The target was an ester cyclase from a SAR324 cluster bacterium.

Target sequence: MTNSELTEKTLSLFNQANWDEWRKYVTNDATMEDMAAGIKAVGVDEVVGYVQGWKTGFPDMEGTCVNRIDAGDTLVEECTWTGTHTGNIMTPDGGTIPPTGKSVNLKNVLIYEFEGERIKSMKNYLDMMTMMSQLGLAG

Starting binder: SIDFAKNPAAVLEQIEAILSPAIDDGKEVTLDDVVSEEQLELLDYFVENPDLISQFFFPFVQKQGIEDPELRSRLFDELKSLVEEYRRRRAQ

All structures were modelled, and every effect on binding was predicted from those models rather than measured.

## Mutant 1: R72L

R72L, in the binder's fourth helix, was predicted to destabilize the complex. The arginine had formed a salt bridge with target E46 and a hydrogen bond to the backbone of target K40. A leucine side chain can make neither, which probably explains the loss, although the mutant could not be placed reliably on the target. The starting design remained the incumbent, the best design so far.

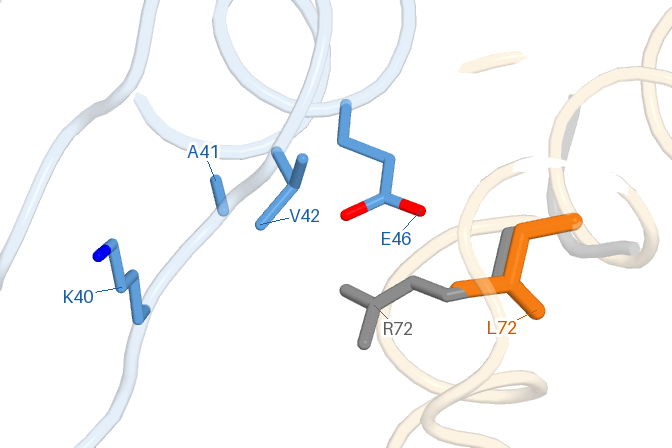
R72L overlaid on the earlier pose near target K40, V42 and E46, with the old side chain gray, the new one orange and target residues blue. The close-ups each come from a single predicted structure, whose polar contacts are dashed; the text follows the consensus of the predictions, so the two can differ.

## Mutant 2: P59V

P59V, in the third helix, gave a large predicted gain and became the incumbent. Valine rested against target M90, as proline had. Elsewhere, binder S54 gained a hydrogen bond to the target's D45 backbone, binder Q55 and K63 reached target G53 and D93 respectively, and binder P8 left target N88. Proline lacks the amide hydrogen used in helical hydrogen bonding, so its removal may have let the helix settle better.

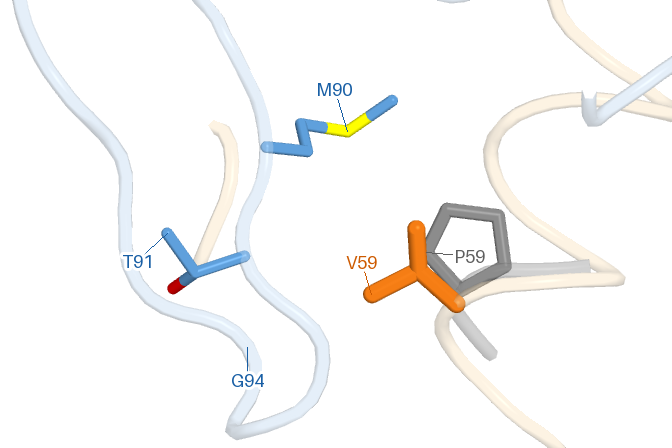
P59V beside target M90, T91 and G94.

## Mutant 3: F58Q

The calculation strongly disfavored F58Q, and it was dropped. The phenylalanine, in the third helix, had lain between a target strand (I39, K40, A41) and a target helix (E46, Y50). Glutamine retained only the packing on A41, while adding a hydrogen bond to the E46 backbone. A polar amide was apparently poor compensation for the lost nonpolar surface.

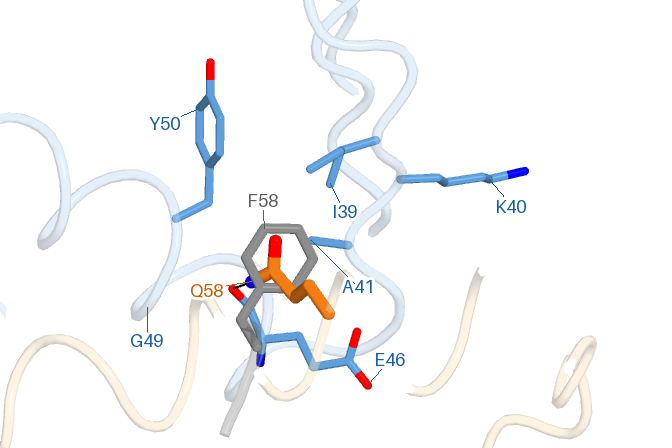
F58Q among target I39, K40, A41, E46 and Y50.

## Mutant 4: F76L

F76L, in the fourth helix, was predicted to bind more weakly than the incumbent and was not kept. Both side chains touched target D45. Binder K80 gained a salt bridge with D45 but also approached the like-charged target R23. That repulsion or the smaller side chain may have mattered, but the contacts did not settle the cause.

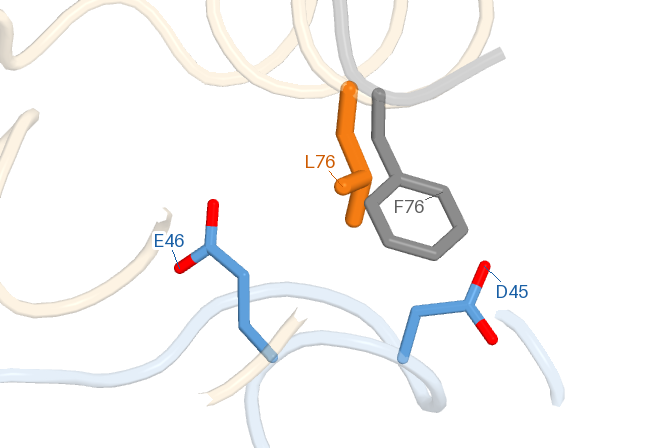
F76L next to target D45 and E46.

## Mutant 5: D51L

D51L brought a predicted loss, leaving the incumbent in place. The aspartate, in the third helix, had only grazed target W19 and Q52. The leucine formed a hydrogen bond to Q52 through its backbone but found no steady packing for its side chain. These contacts offered no clear explanation for the loss.

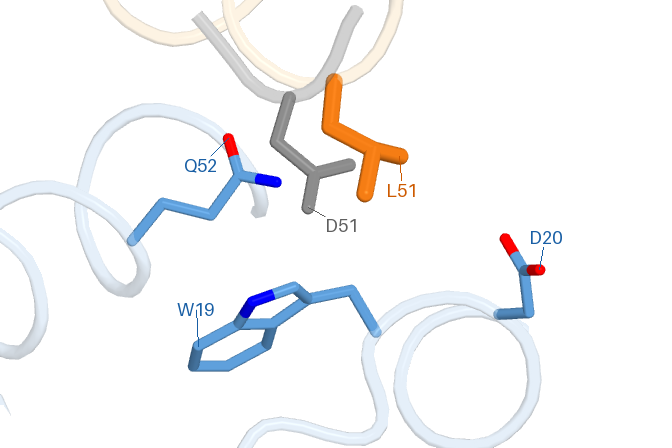
D51L near target W19, D20 and Q52.

## Mutant 6: Q55N

Q55N was predicted to destabilize the complex greatly and was set aside. From the third helix, glutamine had stretched along target G49, Q52 and G53 and hydrogen-bonded to target T56. Asparagine, with the same amide but one methylene fewer, reached only G49. Length therefore seemed important for following this helical face, where glycines allow a close approach.

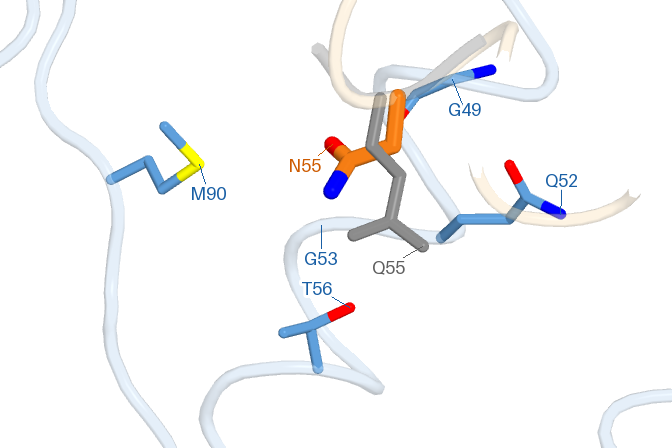
Q55N with target G49, Q52, G53 and T56.

## Mutant 7: Q62N/P69F/R72Q

Q62N/P69F/R72Q produced a large predicted loss, and none of its mutations was retained. In the incumbent, Q62 of the third helix lay against target I39 and hydrogen-bonded to the K40 backbone. In the fourth helix, P69 touched target V42, and R72 engaged target K40 and E46. All these contacts involved the same target strand or its surroundings, but the mutant had no dependable binding pose, and no single mutation could be blamed.

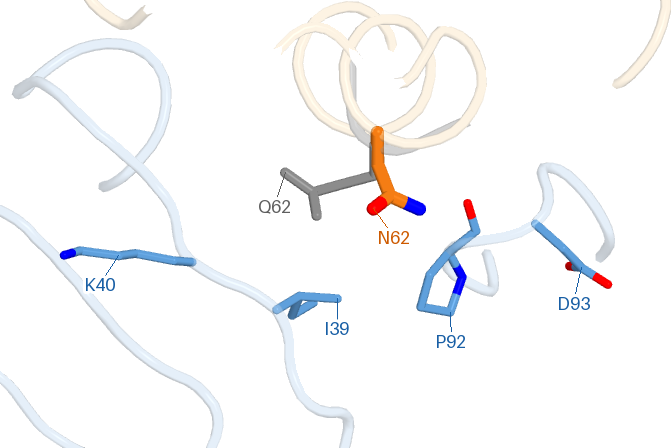
Q62N overlaid on the earlier pose near target I39, K40, P92 and D93.

## Mutant 8: K63N

K63N, in the third helix, was heavily disfavored by the calculation, so the lysine stayed. It had lain along target D93 and G94, whereas asparagine hydrogen-bonded to the backbone of target P92 and D93. The new bonds apparently did not make up for the long side chain's packing. A positive charge near the acidic D93 may also have helped, though no salt bridge was seen.

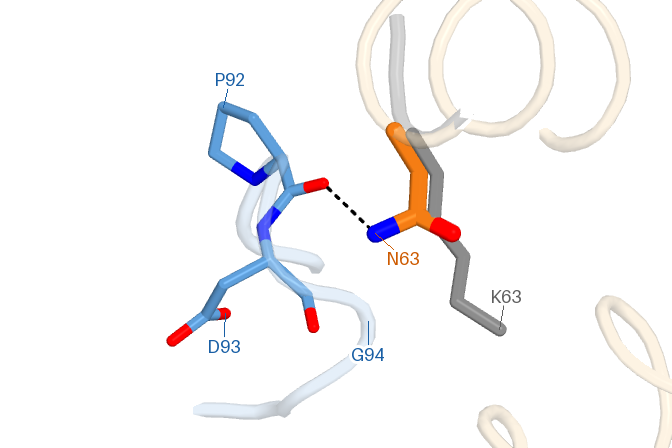
K63N against target P92, D93 and G94.

## Mutant 9: R72W

R72W was predicted to bind far more weakly and was discarded. Its position on the target was uncertain, so no new contacts could be assigned. Tryptophan is large and can donate a hydrogen bond, but like leucine it has no charge to pair with target E46. Together, the two mutants suggested that arginine's charge and flexible reach mattered more than bulk.

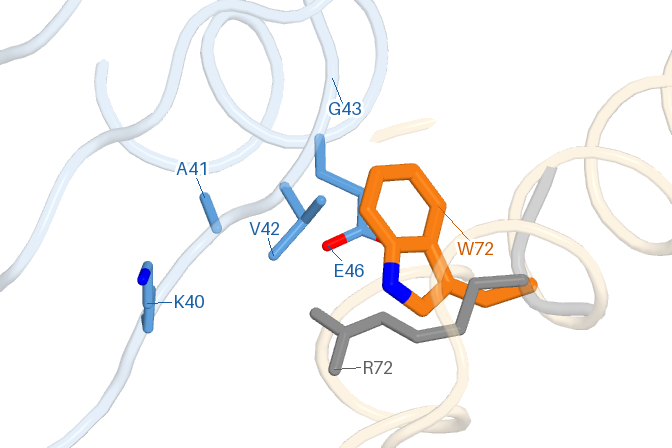
R72W overlaid on the earlier pose near target K40, A41, V42 and E46.

## Mutant 10: F58L

F58L was predicted to stabilize the complex and joined P59V in the new incumbent. Leucine kept the phenylalanine's contacts with target I39, A41, E46 and Y50, giving up only K40, while binder Q62 gained a hydrogen bond to the target's G38 backbone. Set beside F58Q, this suggested that the site needed a hydrophobic side chain, though not an aromatic one. The smaller group may have let Q62 approach the strand more closely.

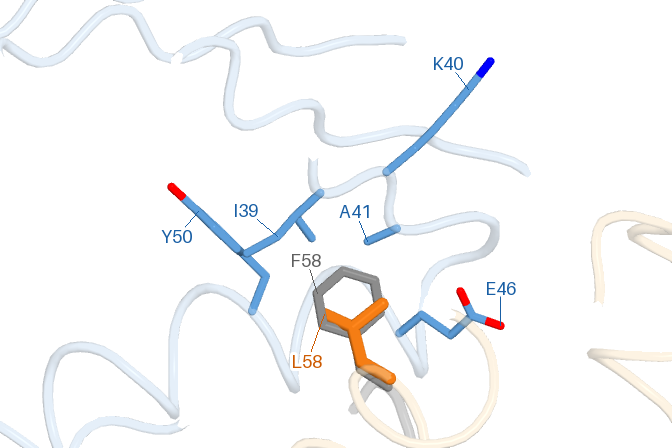
F58L among target I39, K40, A41, E46 and Y50.

## Mutant 11: P8A

P8A, in the first helix, left predicted binding essentially unchanged and was not adopted. Proline had rested on target T96, while alanine only brushed G94 and T96. Binder Q62 also lost its hydrogen bond to the target's K40 backbone. The proline's contact appeared dispensable.

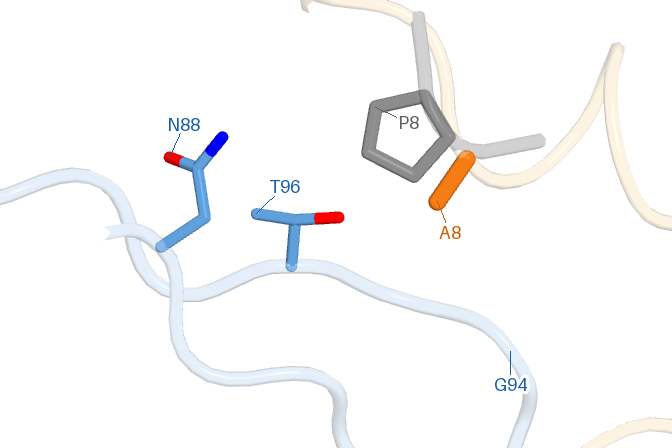
P8A near target N88, G94 and T96.

## Mutant 12: K6G

The calculation was indifferent to K6G, and the incumbent stood. Neither lysine nor glycine made a lasting contact with the target from this binder loop, consistent with a position that contributed little to recognition.

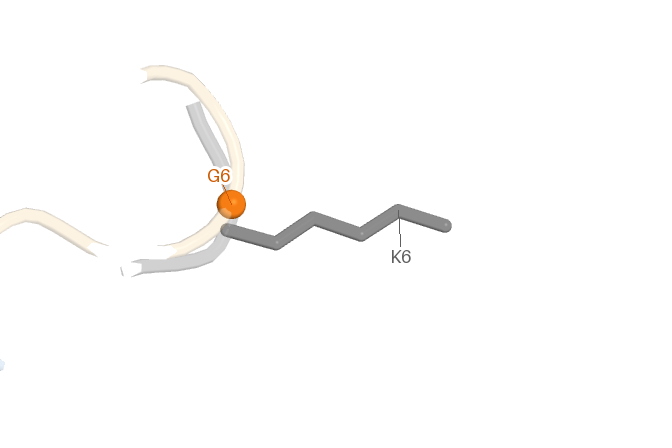
K6G, with no target residue close enough to be drawn.

## Mutant 13: P8A/S54N/F56S

P8A/S54N/F56S was predicted to bind more tightly, and all three mutations entered the incumbent. In the third helix, N54 kept the serine's hydrogen bond to the target's D45 backbone, while S56 largely surrendered the phenylalanine's contact with target M90. In the first helix, A8 now lay against target M90 and G95, and its backbone hydrogen-bonded to T96. Binder A9 formed a main-chain hydrogen bond with target G94, binder V11 met M90, and binder L52 met target T56.

Removing the bulky ring may have made room for the first helix at M90. However, P8A alone had been neutral and the other mutations were never tested singly, so the gain could be credited only to the set.

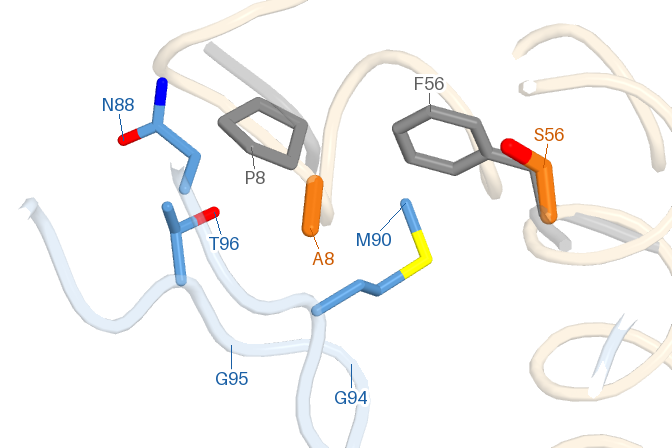
P8A and F56S with target N88, M90, G94, G95 and T96.

## Mutant 14: Q62E

A large predicted loss followed Q62E, which was rejected. Glutamine had hydrogen-bonded to the backbone of target G38 and K40, whereas glutamate made only glancing contact with that strand. Although similar in shape, a charged carboxylate cannot donate hydrogen bonds to backbone carbonyls, which probably accounted for the difference. Farther away, binder A5 and A8 lost their hydrogen bonds to target N88 and T96.

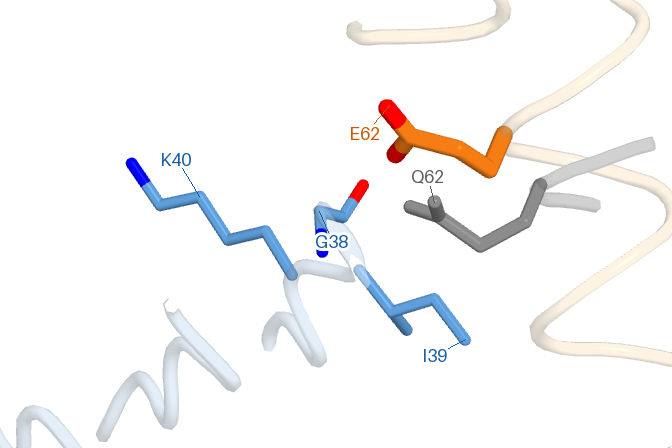
Q62E beside target G38, I39 and K40.

## Mutant 15: L12V

L12V, in the first helix, was neutral in the calculation and was not carried forward. Leucine had only skimmed target M90 and G94, and the shorter valine made no persistent contact. Binder V11 also slipped off M90 without evident cost, suggesting some tolerance at this edge of the interface.

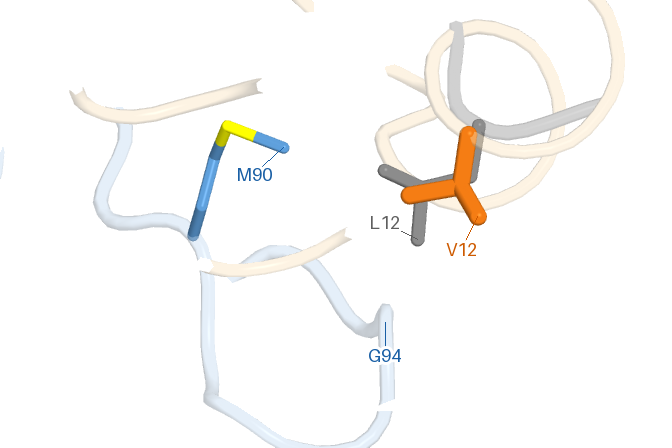
L12V near target M90 and G94.

## Mutant 16: V59A

V59A brought neither a clear predicted gain nor a loss, so valine was retained. Alanine still touched target M90 but no longer reached P92, and binder Q55 lost its packing on target Q52 and G53. This tolerance suggested that the benefit of P59V had come more from removing proline than from valine's particular shape.

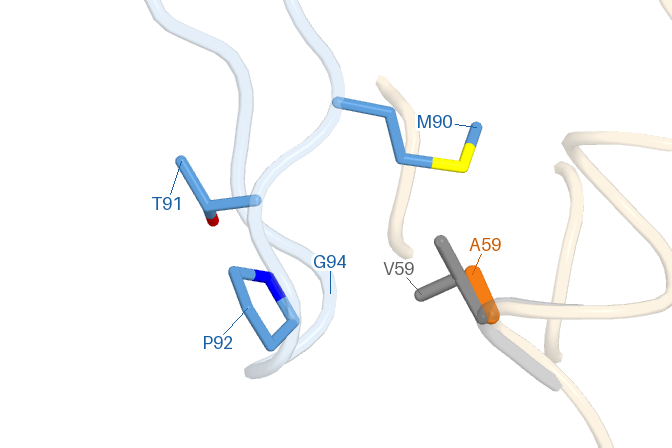
V59A with target M90, T91, P92 and G94.

## The resulting design

The best design was mutant 13, which carried P8A/S54N/F56S/F58L/P59V. It had a confidently modelled interface and was predicted to bind far more tightly than the starting binder.

Final binder: SIDFAKNAAAVLEQIEAILSPAIDDGKEVTLDDVVSEEQLELLDYFVENPDLINQSFLVFVQKQGIEDPELRSRLFDELKSLVEEYRRRRAQ

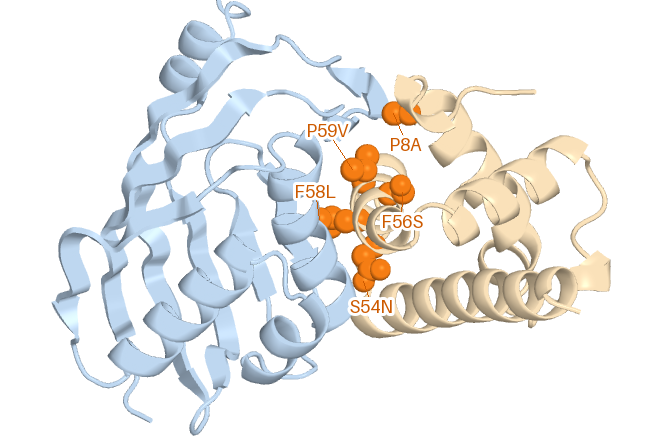
The final complex, with the target pale blue, the binder pale orange and side chains that differ from the start as orange spheres.

## What the target wanted

The predictions favored an interface carried mainly by the binder's third helix, with support from the fourth. Position 58 needed a hydrophobic side chain against target I39, A41 and Y50, with leucine preferred to phenylalanine. Around it, the calculation favored long polar residues: Q55 reaching target T56, Q62 bonding to the G38 and K40 backbone, K63 lying along D93 and G94, and R72 pairing with E46. Near target M90, valine or alanine served at binder position 59, and A8, N54 and S56 were favored as a set. Binder positions 6 and 12 tolerated the smaller residues tried.

The predictions argued against proline at 59, glutamine at 58, shortening 55 or 63 to asparagine, an acid at 62, and hydrophobic replacements for R72. They also disfavored leucine at 51 and 76, for less clear reasons.